# Designing a nanobody against an HPt domain-containing protein

The target is an HPt domain-containing protein from Desulfatirhabdium butyrativorans: MDFKTIAGNLGLDEEDIVEVAQLFIQTAPGELEKLAQAQRNMDAKLAAEAAHSIKGSSSTLGLDETAKLAQIVVKQGREKDLEGLKSSLPRLIQELQHTVASLSQQIKDRTG

The starting nanobody, numbered sequentially like the target: EVQLVESGGGLVQAGGSLRLSCVASGIDFSVDDMAWYRQPPGNERDWVATIINDVKMYADSVKGRFTVSRDNAKNTLYLQMNSLEPEDTATYYCWDYTNLIWGQGTLVTVSS

Co-folded model of the target and the binder:
Amino acid sequence: MDFKTIAGNLGLDEEDIVEVAQLFIQTAPGELEKLAQAQRNMDAKLAAEAAHSIKGSSSTLGLDETAKLAQIVVKQGREKDLEGLKSSLPRLIQELQHTVASLSQQIKDRTG
Amino acid sequence: EVQLVESGGGLVQAGGSLRLSCVASGIDFSVDDMAWYRQPPGNERDWVATIINDVKMYADSVKGRFTVSRDNAKNTLYLQMNSLEPEDTATYYCWDYTNLIWGQGTLVTVSS
Repeated sequence: MDFKTIAGNLGLDEEDIVEVAQLFIQTAPGELEKLAQAQRNMDAKLAAEAAHSIKGSSSTLGLDETAKLAQIVVKQGREKDLEGLKSSLPRLIQELQHTVASLSQQIKDRTG
Repeated sequence: EVQLVESGGGLVQAGGSLRLSCVASGIDFSVDDMAWYRQPPGNERDWVATIINDVKMYADSVKGRFTVSRDNAKNTLYLQMNSLEPEDTATYYCWDYTNLIWGQGTLVTVSS
């Protein structure tokens, strides 16, 4: 994932993507906390709520992999598929951590 | 158990300075992506600053006044707050993106 690919997918220039990436990074802790809590408590409703928010923000940014995994968690949470959530929640958490780190590195590369 | 503990808060006059510390126990966060957030009385938690791969990002309201840093030898994250204003009154929290934990919070009160 890089800013050129994201910008191409959205029809925006890279400077606009920097602003959007910063917003994604700054909002991620709240969603990560909810996902971690949902994983600890196997709370299907909280999982669906947090994943729905992540899907929205990921889709707005054109982050297709993140959005697809978030949608899986939304569906499993709404269906109370706890066995599916045992696998998908850690994957979504890791994906979101990776996305934050990747976006951060690309911001660093552009601003020095 | 893994904990983040903030300290350094207190009552300060407008125009004053404080340095907040966030110390981890049970983990080494020296390479973790970290952030500072704050929660003003009766309000939601707002982003203040992020340090990710040594890239420092700040909310517009604190740019030029606040500096995030870390001392890896002491496993400590800092927030230097200068030129404090009454609007900076809040409970300040550190966040670890890797371990997905918030600190306990430290109250900063800025009087006019």

Nothing here was tested in an assay; all structures and effects on binding are model predictions.

## I52→N

The binder's I52, in CDR2, packs against target S104. What happens with a polar asparagine there?

The variant ranks worse than the starting design, which remains the incumbent. N52 makes no lasting contact, and binder M57 loses target I107. A nonpolar side chain here may help seat the loop.

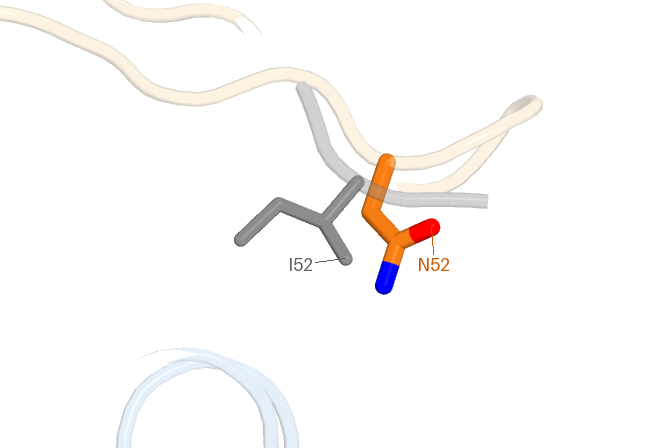
I52→N, with no target residue near enough to draw; close-ups show old side chains in gray, new ones in orange and target residues in blue. Only one of the repeated predictions is pictured each time, with dashes for its possible hydrogen bonds; only those that persist from model to model count as bonds in the text.

## I52→M and L100→K

Binder I52 touches target S104, while L100 in CDR3 rests on target L32 and A36. How do methionine and lysine fare in their places?

The predicted effect is strongly negative, and the model finds no reliable pose. Lysine's charge probably suits that nonpolar patch poorly, but either replacement could be responsible.

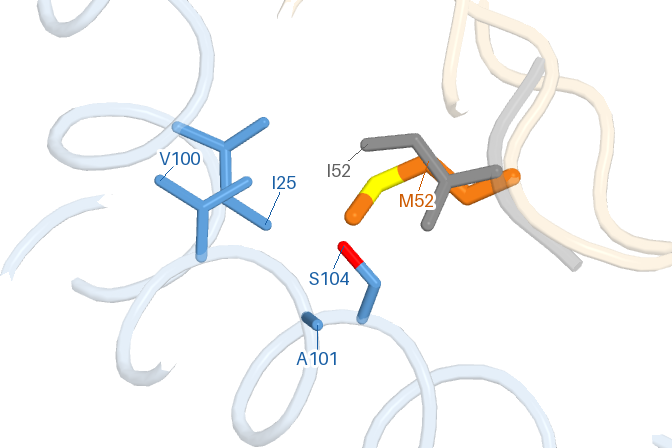
I52→M, overlaid on the incumbent's pose, with target I25, V100, A101 and S104.

## Y97→I

In CDR3, Y97 packs against target P29 and V100 and hydrogen-bonds to the backbone of target I25, while its own backbone bonds to target Q97. Can isoleucine stand in?

By the model, this variant is far less likely to bind, and its placement is uncertain. Isoleucine is hydrophobic but lacks the ring's reach and the hydroxyl, which may both matter.

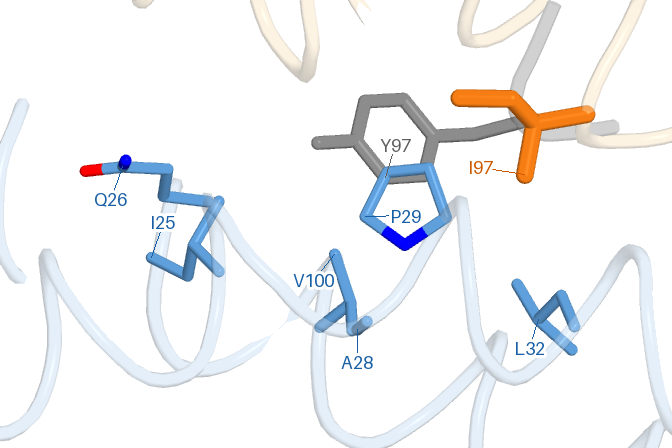
Y97→I beside target I25, Q26, A28, P29, L32 and V100.

## Y97→L

Leucine branches farther from the backbone than isoleucine does. How does it handle tyrosine's place against target I25, P29 and V100?

It too ranks far worse, with no dependable pose. Two aliphatic shapes giving the same result suggest that hydrophobicity alone is not enough.

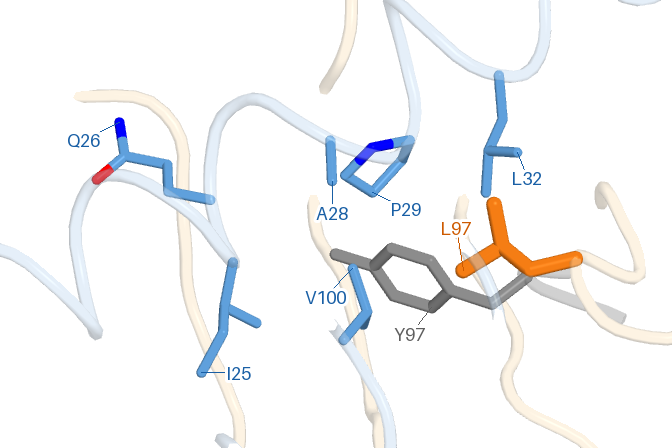
Y97→L beside target I25, Q26, A28, P29, L32 and V100.

## M57→S and W95→V

Binder M57 in CDR2 touches target I25 and I107, and W95 in CDR3 covers target P29, L32 and E33. What follows when both shrink?

The modelled interaction gets much weaker, and no pose is convincing. The likely cause is lost nonpolar surface, though the two contributions cannot be separated.

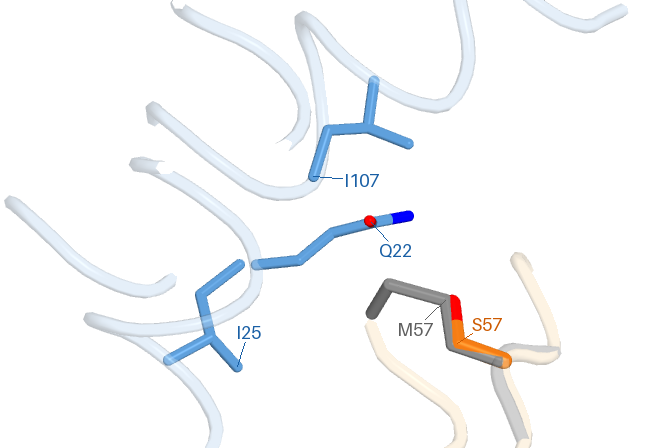
M57→S, overlaid on the incumbent's pose, with target Q22, I25 and I107.

## W95→Y and L100→K

Binder W95 and L100 both lean on target L32, with W95 also reaching P29 and E33, and L100 reaching A36. What do a smaller ring and a lysine do here?

The variant ranks far worse and cannot be placed with confidence. Both variants carrying K100 fare this way, which casts suspicion on the charge, but neither isolates it.

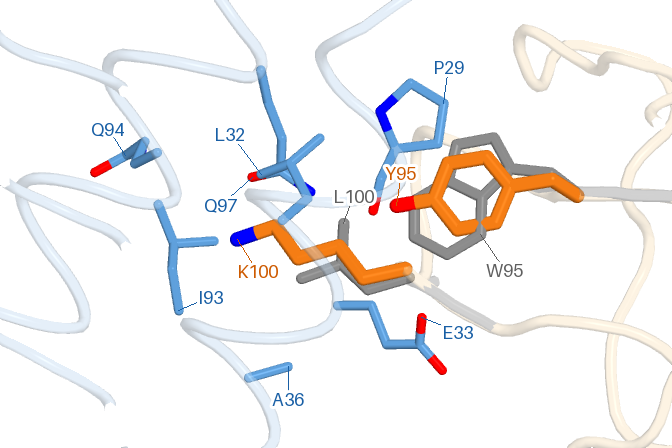
W95→Y and L100→K, overlaid on the incumbent's pose, with target P29, L32, E33, A36, I93, Q94 and Q97.

## T98→K

Binder T98, in CDR3, hydrogen-bonds to target Q97 through its backbone. Does a long, charged side chain change anything?

The predicted effect is positive, and this variant becomes the incumbent. K98 keeps the same backbone bond, which may be why the position tolerates a different side chain. It adds no contact that explains the gain.

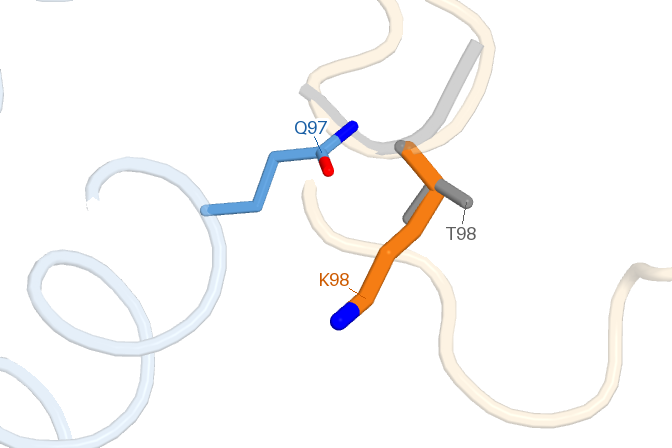
T98→K beside target Q97.

## D33→I and V55→T

Binder D33, in CDR1, has no consistent contact with the target, while V55 in CDR2 packs against target K108. What if the first turns nonpolar and the second polar?

The pair ranks far worse, so the incumbent stands. I33 makes no consistent contact either, and T55 still meets K108, leaving the drop unexplained by contacts.

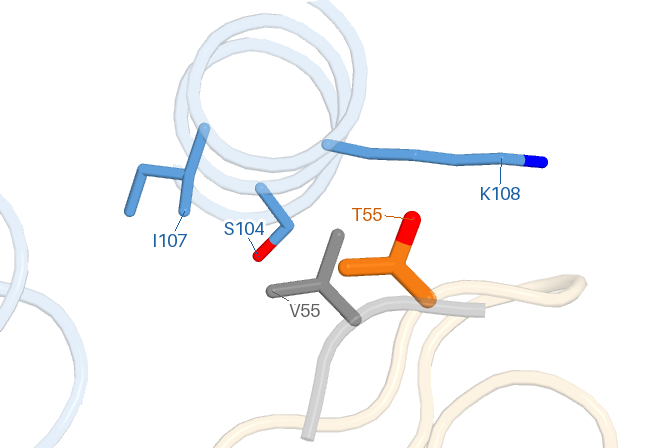
V55→T beside target S104, I107 and K108.

## I52→G

Glycine removes the side chain with which binder I52 meets target S104. How does the design respond?

Binding becomes far less likely, by the model, and no trustworthy pose emerges. Together with the asparagine result, this suggests that the position needs nonpolar bulk; glycine may also loosen the loop.

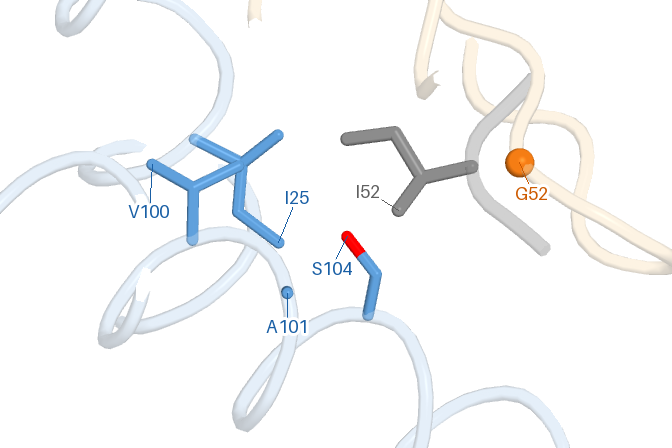
I52→G beside target I25, V100, A101 and S104.

## D33→I

Binder D33 makes no regular contact with the target. What does isoleucine do there when V55 is left alone?

This variant ranks far worse, even though I33 now packs against target A101. The replacement is thus sufficient to explain the earlier drop with V55→T. Aspartate may support the binder's own loop structure, a role that interface contacts would not reveal.

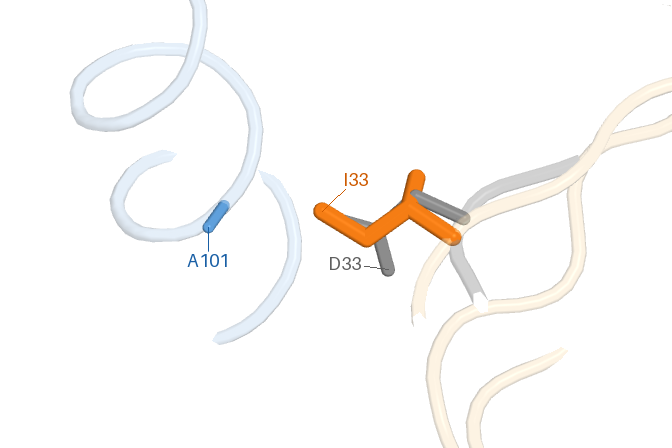
D33→I beside target A101.

## N53→H and Y97→L

Binder N53 in CDR2 only grazes target A101, S104 and Q105, while Y97 engages target I25, P29, V100 and Q97. How does leucine at 97 fare alongside histidine at 53?

The modelled interaction is much weaker than the incumbent's, and the pose shifts. H53 remains peripheral. L97 touches target P29 and L32 and keeps the backbone bond to Q97, but loses I25 and V100.

Binder Y37 gains a bond to the backbone of target G30, but binder W95 and W102 both leave P29, and W102 loses its bond to target E33. Tyrosine may therefore help hold the neighbouring aromatic residues in position.

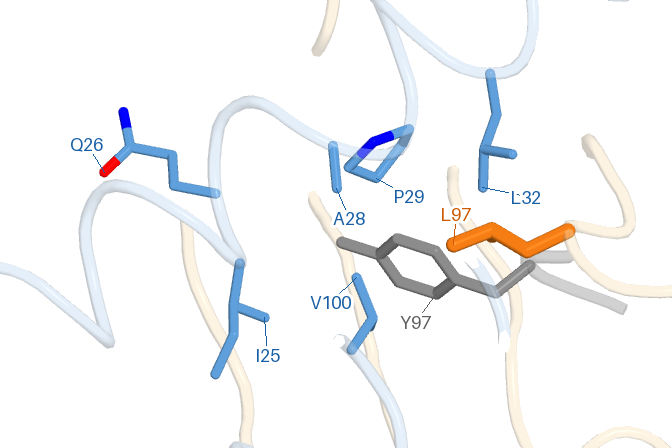
Y97→L beside target I25, Q26, A28, P29, L32 and V100.

## I52→K and L100→I

In the incumbent, binder I52 touches target S104 and binder L100 touches target L32. What comes of a charge at the first and an isomer at the second?

The predicted effect is negative. I100 reaches target L32, E33 and A36, and binder W47 picks up target Q22. However, K52 merely brushes target A101, and binder M57 loses target I25. Poorer CDR2 packing is the plausible cause, although neither replacement is isolated.

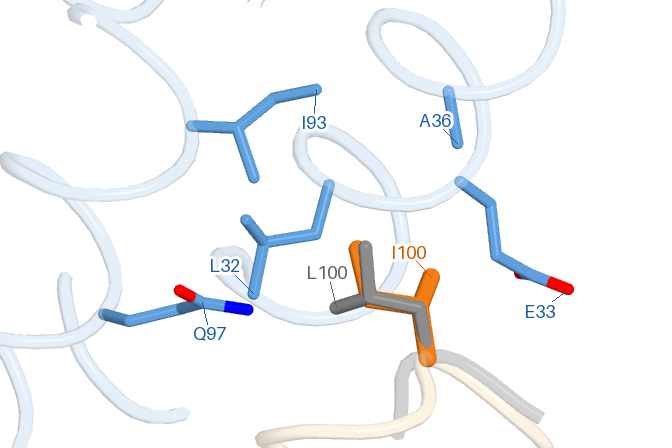
L100→I beside target L32, E33, A36, I93 and Q97.

## V55→T and M57→I

Binder V55 rests on target K108, and M57 now lies against target Q22 and I25. What do a hydroxyl at 55 and a branched side chain at 57 bring?

By the model, the variant is more likely to bind, and both replacements join K98 in the new incumbent. T55 keeps K108 and both packs against and hydrogen-bonds to target Q105. I57 moves onto target S104, I107 and K108.

In the binder's framework, D46 and the backbone of R45 gain bonds to target Q26, and W47 meets target Q22. CDR2 seems to fit the helix carrying S104 to K108 more closely, with the credit belonging to the pair.

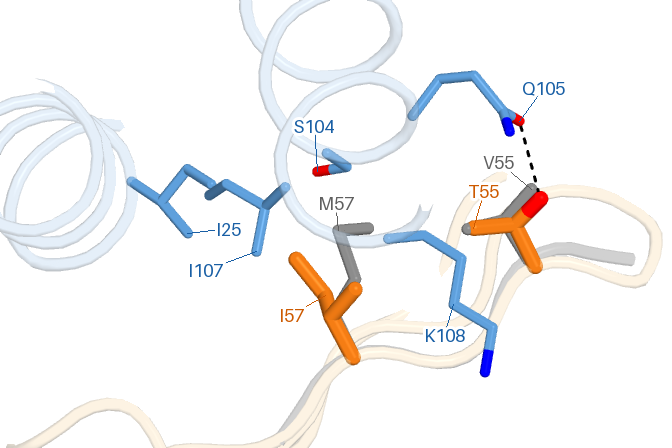
V55→T and M57→I, with the old binder overlaid on the new pose, beside target I25, S104, Q105, I107 and K108.

## T55→S

Binder T55 bonds to target Q105 and packs against Q105 and K108. Serine keeps the hydroxyl and drops the methyl group, so what is the effect?

The modelled interaction gets weaker, and threonine stays. S55 retains the hydrogen bond but loses the packing, which suggests that the methyl group contributes in its own right.

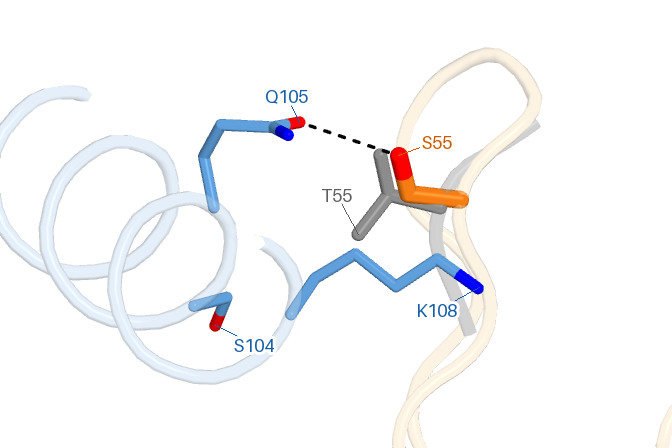
T55→S beside target S104, Q105 and K108.

## T50→K

Binder T50, in CDR2, lies just within reach of target I25 and S104. What does the longer lysine do here?

It ranks far worse, and the model cannot settle on a pose. A long, charged side chain probably crowds the interface or is buried without a partner.

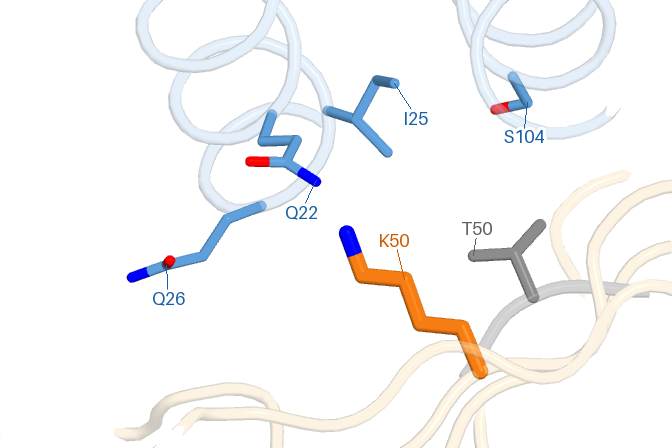
T50→K beside target Q22, I25, Q26 and S104.

## D28→N and N53→G

Neither binder D28 in CDR1 nor N53 in CDR2 holds a contact with the target in the incumbent. Does removing a charge from one and the side chain from the other matter?

The variant ranks better and becomes the incumbent. Neither new residue makes a lasting contact. Binder I52 gains target V100, and T55 trades packing on target Q105 for S104, while binder D46 loses its bond to target Q26. Glycine may let CDR2 settle differently, but the effect appears indirect and cannot be assigned to either replacement.

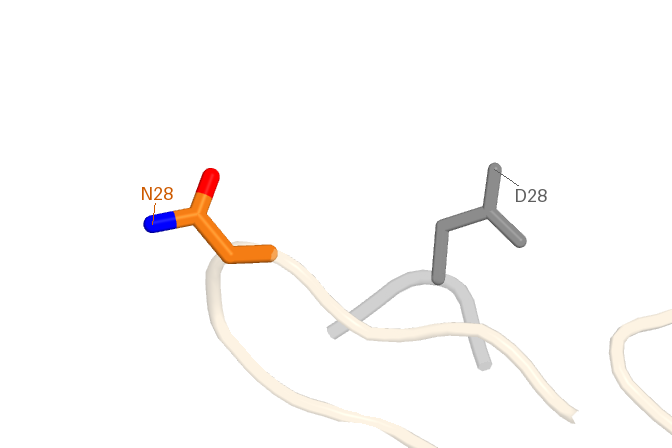
D28→N, with the old binder overlaid on the new pose and no target residue near enough to draw.

## The resulting design

The best design overall carries D28→N, N53→G, V55→T, M57→I and T98→K. It ranks far better than the start, and its interface is predicted with confidence.

Its sequence is: EVQLVESGGGLVQAGGSLRLSCVASGINFSVDDMAWYRQPPGNERDWVATIIGDTKIYADSVKGRFTVSRDNAKNTLYLQMNSLEPEDTATYYCWDYKNLIWGQGTLVTVSS

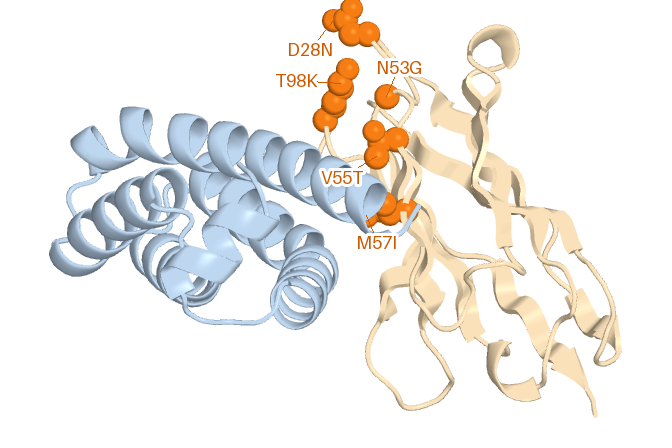
The whole final complex, with the target pale blue, the binder pale orange and side chains that differ from the start as orange spheres.

## What this target wants from a binder

The predictions favor an aromatic cluster around target P29, formed by binder Y37, W95, Y97 and W102. Y97 also covers target L32 and V100, and its backbone bonds to target Q97. Beside it, a nonpolar L100 meets target L32, A36 and I93. Framework hydrogen bonds complete this side: Y37 to the backbone of target I25, W102 to target E33, and the backbones of R45 and W47 to target Q26.

Along the helix from target V100 to K108, the model prefers compact, branched side chains: isoleucine at binder 52 and 57, and threonine at 55, which offers both packing and a bond to target Q105. Lysine at 98 is also favored, as are N28 and G53 together, for reasons the contacts leave open.

The predictions argue against aliphatic replacements for Y97, asparagine or glycine at 52, serine at 55, lysine at 50 and isoleucine at 33. Lysine at 52 or 100, methionine at 52 and smaller residues at 95 also look risky, as does serine at 57, though these appear only in combinations.